# Side-chain replacements in a nanobody against a DinB-like domain-containing protein

The target is a DinB-like domain-containing protein, with the sequence: MYVAGRAHWKITLDDPKVLRVALYIREIGALTPPTNPEIPLLEPGTDVWPVWARPRSVERPLALSREERGSASIGWVRWWNHLLAVGATAWGELTDPRLNPFTATPELRRLLSHHLADAMEWATATADDPRFWRDLRAPGARLRSLVDGMEQERGRMARPFSLRVTTIPVAGKRVWRLGDDHLLVTHTLLHDDEIMVDWLRSVVRDLM

The starting nanobody, numbered sequentially rather than by an antibody scheme, is: EVQLVESGGGLVQAGGSLRLSCVASGIILGNHVMAWYRQPPGNERDWVATIIGRDSYYADSVKGRFTVSRDNAKNTLYLQMNSLEPEDTATYYCWDLRSKIWGQGTLVTVSS

In silico complex, binder last:
């Protein structure tokens, strides 16, 4: 997590491991969650993952029927939206030994029961690997400079605001507006100076 | 046989501190994802803290007061509990995600 800001405003950048766990489970279960807009595939792809974590190398995957995968995919959307809302509180739910918080989504619960330990180890390993993670300090500094420049153009300080920017390691350059003060962005977009500045200028102007 | 054995519980006055231990045998903890839970009298088990690699995550009710750590040389998980409150009274359990086993629990009683 990285916080950019001044005394009267802040932007929090976060790359949470709990979302990586969910994305791994989507991959290993071959799920097709009906998100709108669609959440792209993990980047980099499975060819460059640690060998022990690749779908072909994991202990025999849980055999789900097409119907069970469909149900797990719907359960995954509910779970994903929950993770985006609650953040780190989700770790208590995921480490519940019976996965009691998942009793309403039994197909997802079975998939988690089978693969969760590997998902968590993968999320931990990739969070420190520069192929899957990039330092948030450079984009944080650009966001600070953007807001400072906007204040200078306006000739006055921004109103107090707080913005959360959550990033995920998926393909493409995409933004999801999760609320007035919360964005989900792809890694490649967050680190694209031109596009990210244009996008944030619009969002920050609305908050200022 | 894989076992987790908690110890270090007891009676303490409000504002006091305790350090709980969870010693593993039959398994090397290493970088296992592990958690502390607590069960207040007459209630469900509540999540307290999770350790993942070098990172730790806490329930809001214990943030800033409790610290989870591990000592791999002793194959032991710790929970340091400071500024204890009567609401912290519970049986405390450790749990290992990969083996899916619990310890037997250790009772903490915080008097007002």
């Amino acid at each position: 997590m990285y916080v950019a800001g001044r005394a009267h405003w802040k932007i929090t950048l976060d790359d949470p491991k709990v979302l990586r766990v969910a994305l791994y489970i989507r991959e290993i279960g071959a799920l097709t969650p009906p998100t709108n807009p669609e959440i792209p595939l993990l980047e980099p792809g499975t060819d460059v993952w640690p060998v022990w974590a690749r779908p072909r190398s994991v202990e025999r995957p849980l055999a789900l029927s097409r119907e069970e995968r469909g149900s797990a995919s719907i359960g995954w959307v509910r779970w994903w939206n929950h993770l985006l809302a609650v953040g780190a509180t989700a770790w208590g739910e995921l480490t519940d030994p019976r996965l009691n918080p998942f009793t309403a989504t039994p197909e997802l619960r079975r998939l988690l029961s089978h693969h969760l330990a590997d998902a968590m180890e993968w999320a931990t390993a990739t969070a420190d690997d520069p192929r899957f993670w990039r330092d948030l300090r450079a984009p944080g500094a650009r966001l600070r400079s953007l807001v400072d420049g906007m204040e200078q153009e306006r000739g006055r300080m921004a109103r107090p605001f707080s913005l959360r920017v959550t990033t995920i390691p998926v393909a493409g350059k995409r933004v999801w507006r999760l609320g007035d003060d919360h964005l989900l962005v792809t890694h490649t977009l967050l680190h694209d100076d031109e596009i990210m500045v244009d996008w944030l200028r619009s969002v920050v102007r609305d908050l200022m | 046989e894989v076992q987790l054995v908690e110890s270090g519980g007891g009676l303490v006055q409000a504002g006091g501190s305790l350090r709980l231990s969870c010693v593993a045998s039959g398994i090397i903890l290493g970088n296992h994802v592990m958690a502390w839970y607590r069960q207040p009298p007459g209630n469900e088990r509540d999540w307290v803290a999770t350790i993942i690699g070098r990172d730790s995550y806490y329930a809001d009710s214990v943030k800033g007061r409790f610290t989870v750590s591990r000592d791999n040389a002793k194959n032991t998980l710790y929970l340091q509990m400071n500024s204890l409150e009567p609401e912290d009274t519970a049986t405390y359990y450790c749990w290992d995600l990969r083996s899916k086993i619990w310890g037997q629990g250790t009772l903490v009683t915080v008097s007002s």

All structures and binding outcomes described here are computational predictions, and none has been tested by experiment.

## Trial 1: Tyr57Phe

Tyr57, in the binder's CDR2, rests against target Trp91, and Tyr57Phe removes its hydroxyl. Predicted binding is essentially unchanged, so the starting design remains the baseline, the best design so far against which each trial is judged. Phe57 keeps the contact with Trp91 and also meets target Ala88, while binder Arg98 adds packing against target Glu121. The hydroxyl appears dispensable when the ring is retained.

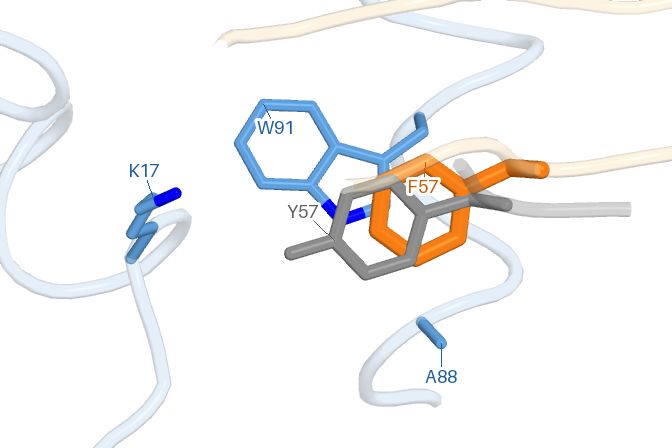
Tyr57Phe beside target Lys17, Ala88 and Trp91, with the old side chain in gray, the new one in orange and target residues in blue. These views use one predicted model apiece and draw its polar contacts as dashes; the text counts only contacts that most of the models share.

## Trial 2: Trp95Tyr

Binder Trp95, in CDR3, lies against target Thr95 and Pro97. With the smaller aromatic tyrosine in its place, predicted binding stays about the same, and the baseline is kept. Tyr95 holds on to Pro97 but not Thr95. Elsewhere, binder Ile52 and Arg98 gain packing against target Lys17 and Glu121 respectively, and binder Leu97 loses target Ala117. A tyrosine ring seems to cover the proline well enough.

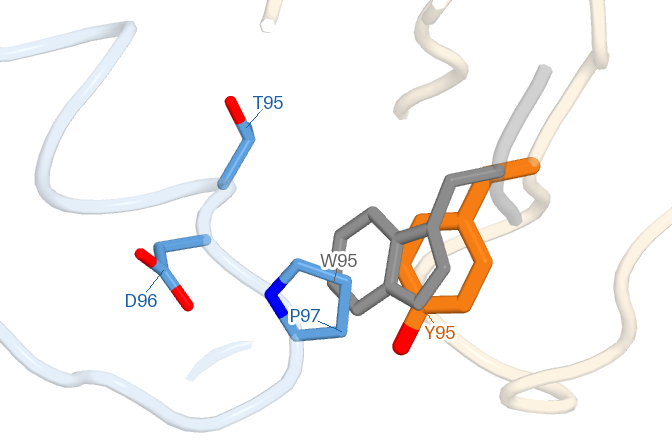
Trp95Tyr with target Thr95, Asp96 and Pro97.

## Trial 3: Ala35Leu

Ala35, in CDR1, only grazes target Thr95, and this replacement lengthens it to leucine. The effect on predicted binding is negligible, and the baseline stands. Leu35 does pack against Thr95, but binder Thr50 loses its hydrogen bond to that same residue. The gain and the loss may cancel.

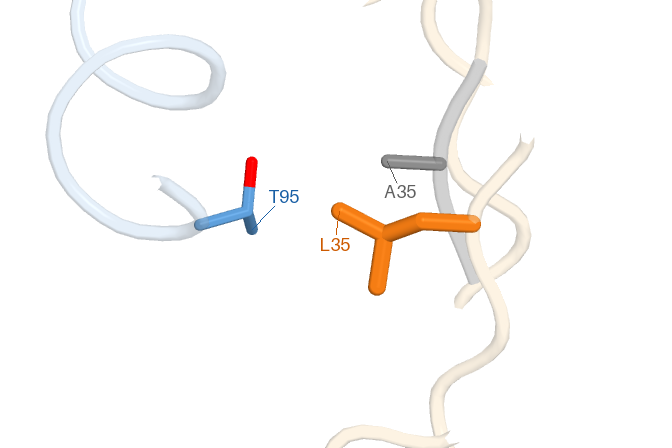
Ala35Leu next to target Thr95.

## Trial 4: Arg54Tyr

In CDR2, Arg54 forms a salt bridge with target Asp128. Exchanging it for an uncharged tyrosine leaves predicted binding about where it was, and the replacement is not adopted. Tyr54 makes only marginal contact with Asp128. The bridge therefore seems to contribute little, as is common for charge pairs that water can readily solvate.

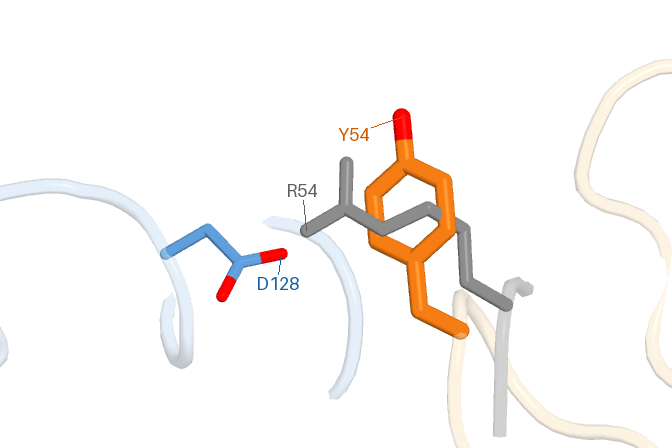
Arg54Tyr near target Asp128.

## Trial 5: Leu97Tyr

Binder Leu97, in CDR3, sits on a helical patch made of target Leu116, Ala117 and Met120. A tyrosine here gives similar predicted binding, so leucine stays. Tyr97 covers the same patch and extends to target Thr95, and binder Ile52 comes into contact with Met120. The site evidently has room for a ring, but leucine may already supply the nonpolar cover that matters.

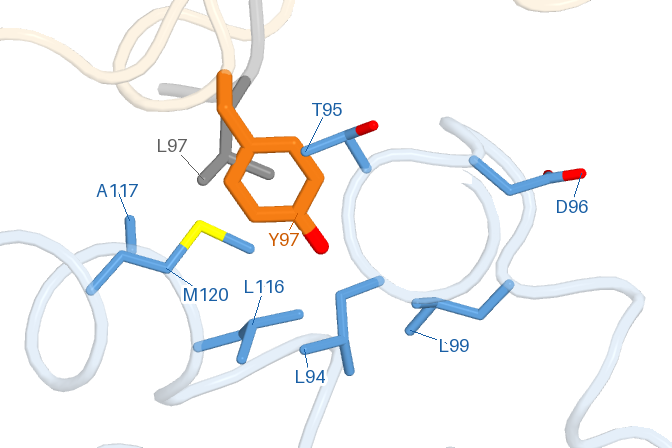
Leu97Tyr among target residues including Thr95, Leu116, Ala117 and Met120.

## Trial 6: Arg98Tyr

The neighboring CDR3 residue, Arg98, packs against target Ala117 and forms salt bridges with Asp118 and Glu121. When it becomes tyrosine, predicted binding is weaker, and the baseline retains arginine. Tyr98 still reaches Ala117, but the bridges are gone. Unlike Arg54, this arginine faces a cluster of acidic side chains, which probably makes its positive charge more valuable.

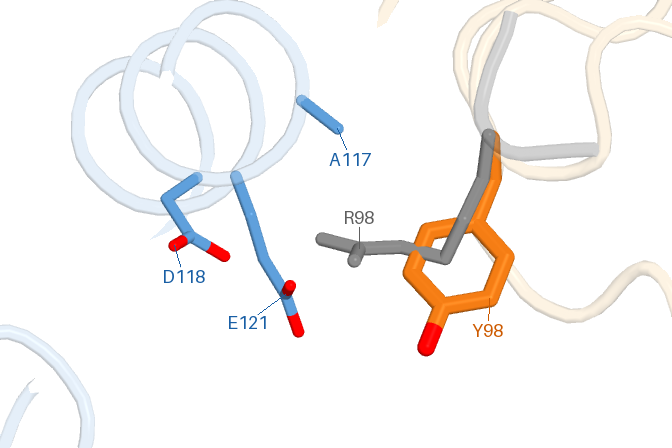
Arg98Tyr facing target Ala117, Asp118 and Glu121.

## Trial 7: Trp95His

Histidine offers a smaller, more polar ring in place of binder Trp95, which contacts target Thr95 and Pro97. This design has weaker predicted binding and is set aside. His95 finds no lasting contact with the target. Binder Leu97 also loses target Ala117, and binder Lys100 loses its hydrogen bond to the backbone of target Ser113. Since tyrosine is tolerated, the ring probably needs enough size and nonpolar surface to reach Pro97.

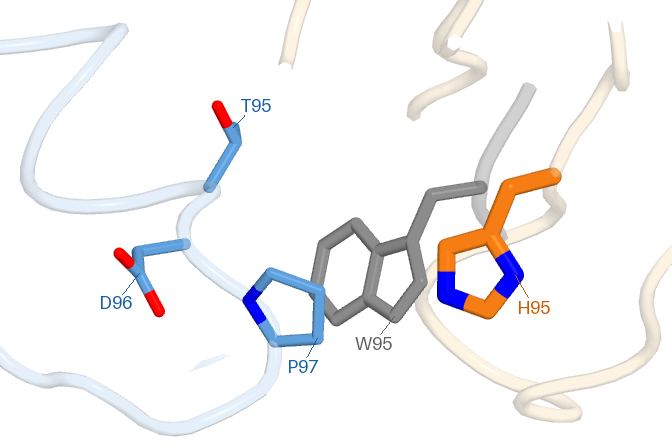
Trp95His with target Thr95, Asp96 and Pro97.

## Trial 8: Arg54His

Binder Arg54, the salt-bridge partner of target Asp128, is changed to histidine, which is shorter and mostly neutral. Predicted binding hardly moves, and neither does the baseline. Like tyrosine, His54 only brushes Asp128. Two different side chains thus give up this bridge at no evident cost, which suggests that the position is peripheral.

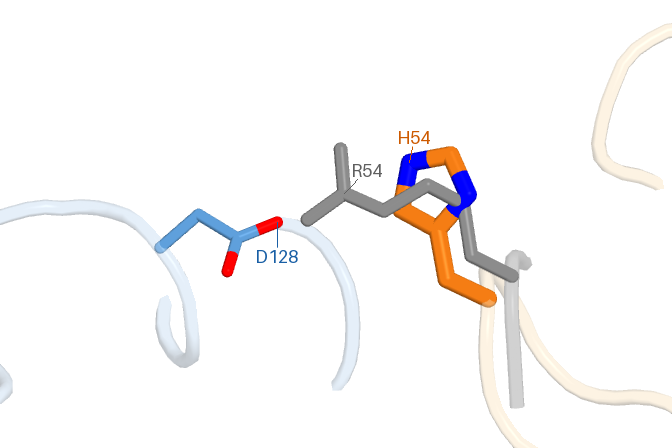
Arg54His near target Asp128.

## Trial 9: Ile52Leu

Ile52, in CDR2, packs against target Trp91. Leucine has the same size but branches one carbon farther from the backbone. Predicted binding is stronger, and Ile52Leu becomes the baseline. Leu52 keeps Trp91 and adds target Lys17 and Met120. The likely advantage is shape: with its bulk farther out, leucine can bridge the tryptophan, the methionine and the aliphatic part of the lysine.

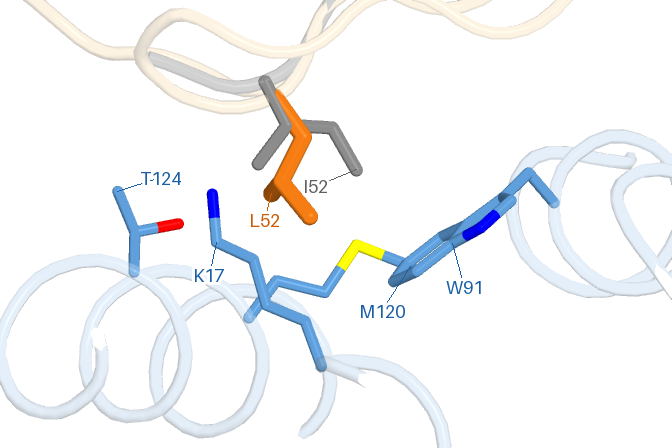
Ile52Leu among target Lys17, Trp91, Met120 and Thr124.

## Trial 10: Tyr57Ile

This replacement puts a branched aliphatic side chain where the ring of binder Tyr57 meets target Trp91. Predicted binding comes out weaker than for the baseline, so tyrosine is retained. Ile57 still touches Trp91, but binder Tyr37 loses its hydrogen bond to the backbone of target Gly92. Given that phenylalanine is tolerated, a flat aromatic face probably suits the tryptophan better than nonpolar character alone.

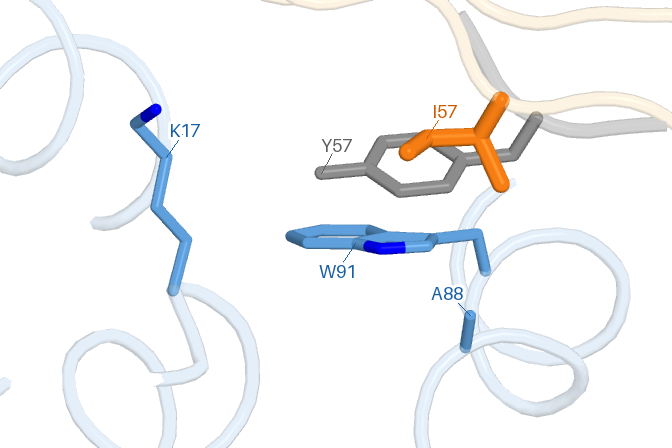
Tyr57Ile beside target Lys17, Ala88 and Trp91.

## Trial 11: Asp55Lys

Asp55, in CDR2, forms a salt bridge with target Lys17, and Asp55Lys reverses its charge. The result is much weaker predicted binding, and the baseline keeps aspartate. Lys55 has almost no contact with Lys17. An attraction has presumably become a repulsion, although this trial cannot separate the cost of losing the bridge from that of bringing like charges together.

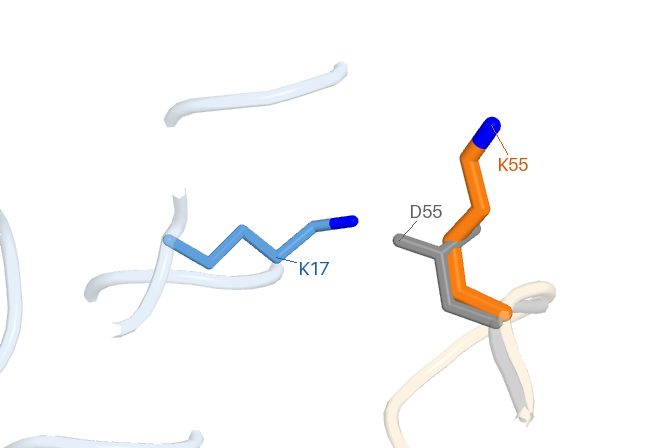
Asp55Lys opposite target Lys17.

## Trial 12: Trp95Met

In the current baseline, binder Trp95 hydrogen-bonds to the backbone of target Thr95 and packs against Pro97. Substituting a flexible, nonpolar methionine makes predicted binding weaker, and the design is dropped. Met95 only skims both residues. The backbone of binder Leu52 gains a hydrogen bond to target Lys17, but binder Lys100 loses its bond to the Ser113 backbone. A thin chain seems a poor substitute for a broad ring against proline.

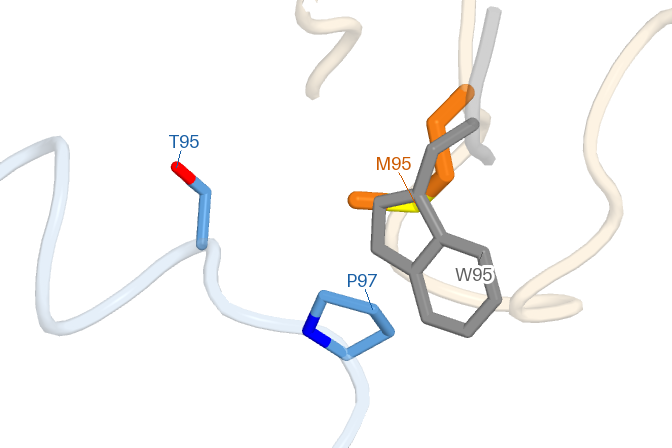
Trp95Met with target Thr95 and Pro97.

## Trial 13: Leu52Thr

Binder Leu52, which spans target Lys17, Trp91 and Met120, is replaced by the smaller, polar threonine. Predicted binding is weaker, and leucine stays in the baseline. Thr52 keeps Trp91, hydrogen-bonds to target Thr124 and bonds to Lys17 through its backbone, but it no longer packs against Lys17 or Met120. The new hydrogen bonds apparently do not repay the lost nonpolar contact.

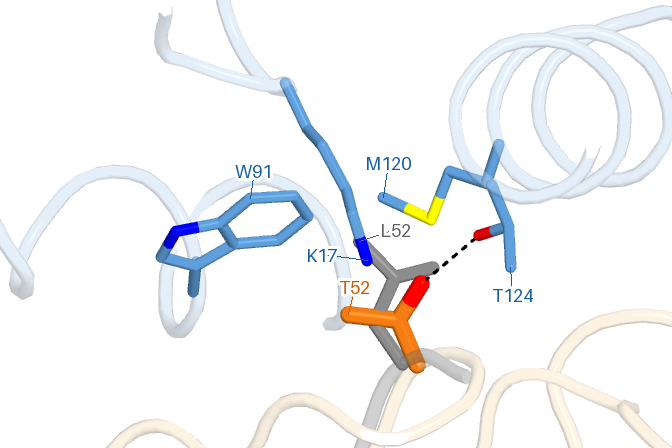
Leu52Thr among target Lys17, Trp91, Met120 and Thr124.

## Trial 14: Gly53Thr

Gly53, in CDR2, lies just within reach of target Thr124. Giving it a threonine side chain makes no appreciable difference to predicted binding, and the baseline is unchanged. Thr53 is similarly marginal to Thr124. Binder Tyr37 gains packing against target Thr95, while binder Leu52 loses Met120. The added side chain seems to find nothing useful to engage.

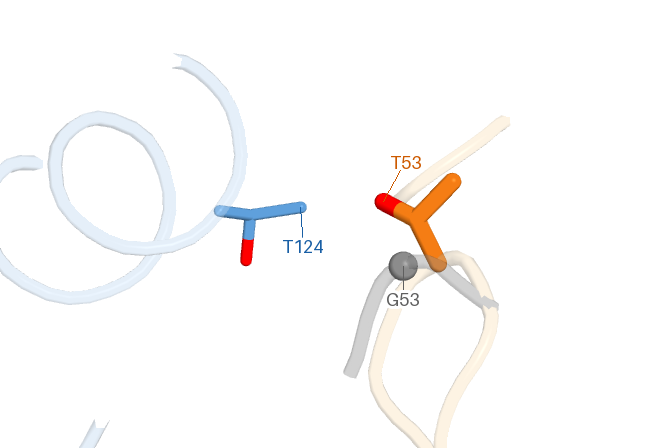
Gly53Thr near target Thr124.

## Trial 15: Trp95Gln

Glutamine can donate a hydrogen bond, as binder Trp95 does to the target Thr95 backbone, but lacks the ring that rests on Pro97. With Trp95Gln, predicted binding is far weaker, so tryptophan remains. Gln95 makes no stable contact with the target. Binder Tyr37 loses its hydrogen bonds to the backbone of target Gly92 and Asp96, and binder Thr50 loses its bond to Thr95, although binder Arg98 gains packing against Glu121. A large ring here may help seat the surrounding polar network.

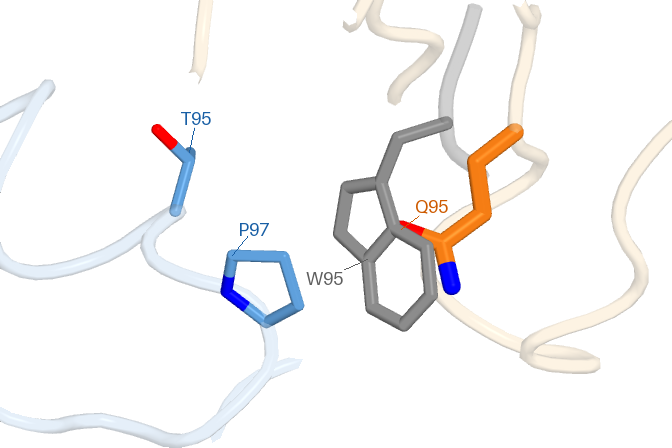
Trp95Gln with target Thr95 and Pro97.

## Trial 16: Val33Thr

Val33, in CDR1, packs against target Met120. Threonine has nearly the same shape, with a hydroxyl in place of one methyl group. The replacement yields stronger predicted binding and joins Ile52Leu in the baseline. Thr33 rests on Met120 just as valine does and forms no new hydrogen bond to the target, so its contacts do not explain the gain.

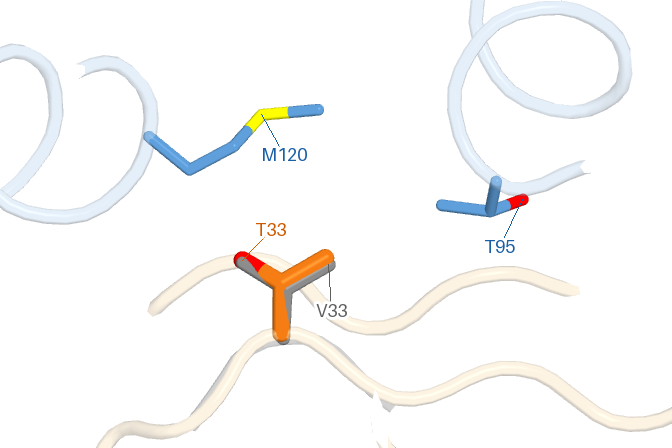
Val33Thr with target Thr95 and Met120.

## Trial 17: Tyr57Gln

Here a polar amide takes the place of binder Tyr57 against target Trp91. The design shows much weaker predicted binding and is not carried forward. Gln57 still packs against Trp91, so the mere presence of a contact says little about its quality. Taken with the phenylalanine and isoleucine trials, this suggests that an aromatic ring serves best, an aliphatic group less well and a polar chain worst.

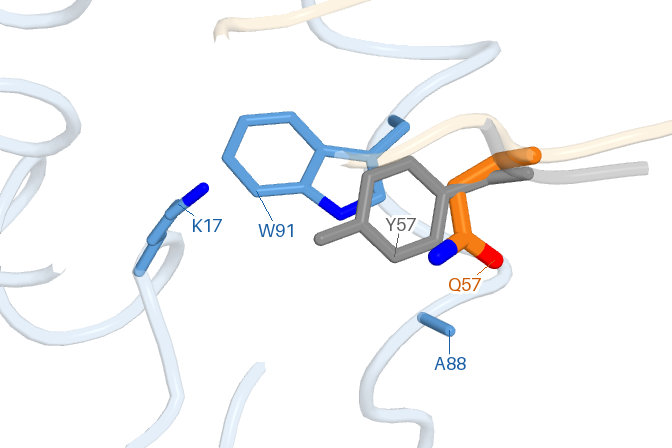
Tyr57Gln beside target Lys17, Ala88 and Trp91.

## Trial 18: Leu52Phe

Binder Leu52 now touches target Thr124 as well as Lys17, Trp91 and Met120. Enlarging it to phenylalanine gives weaker predicted binding, and the baseline holds. Phe52 trades Thr124 for Ala123 and keeps the others. Binder Asn31 picks up Thr124, and binder Tyr57 gains packing against Ala88 and a hydrogen bond to Trp91, but binder Trp47 loses Trp91. The ring may be too bulky to fit without rearranging its neighbors.

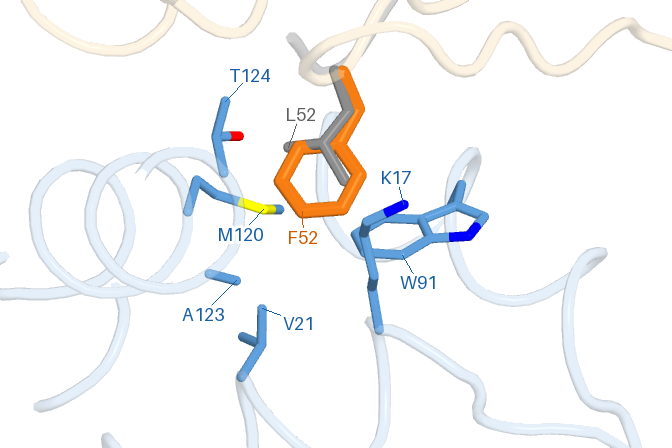
Leu52Phe among target residues including Lys17, Trp91, Met120, Ala123 and Thr124.

## The resulting design

The best design overall is Val33Thr + Ile52Leu. Its predicted binding is much stronger than that of the starting nanobody, and its interface is modelled with confidence.

Its sequence is: EVQLVESGGGLVQAGGSLRLSCVASGIILGNHTMAWYRQPPGNERDWVATILGRDSYYADSVKGRFTVSRDNAKNTLYLQMNSLEPEDTATYYCWDLRSKIWGQGTLVTVSS

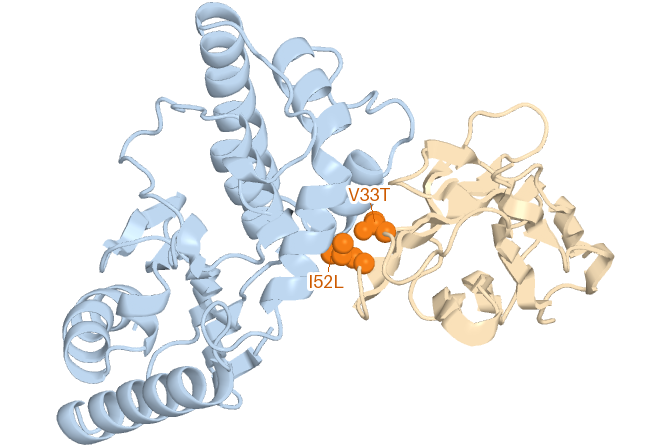
The whole final complex, with the target in pale blue, the binder in pale orange and the side chains changed by Val33Thr + Ile52Leu as orange spheres.

## What the target wants from a binder

Around target Trp91 and Met120, the predictions favor nonpolar side chains of the right shape. Leucine suits binder position 52 better than isoleucine, threonine or phenylalanine. Position 57 needs an aromatic ring, either tyrosine or phenylalanine, rather than isoleucine or especially glutamine. Leucine or tyrosine at position 97 covers target Leu116, Ala117 and Met120, and threonine is preferred to valine at position 33, for reasons that remain unclear.

Against target Thr95 and Pro97, the predictions favor a large aromatic residue at binder position 95. Tryptophan and tyrosine both serve, while histidine, methionine and above all glutamine are best avoided. Binder Tyr37 and Thr50 provide nearby hydrogen bonds, Trp47 and Trp102 add packing, and Lys100 bonds to target Ser113. These residues are never replaced, so their importance is inferred only from the modelled contacts.

Charge matters selectively. The predictions favor aspartate at binder position 55, opposite target Lys17, where lysine is very costly, and arginine at position 98, opposite Asp118 and Glu121. The salt bridge from position 54 appears optional, and the larger side chains tried at positions 35 and 53 bring no predicted benefit.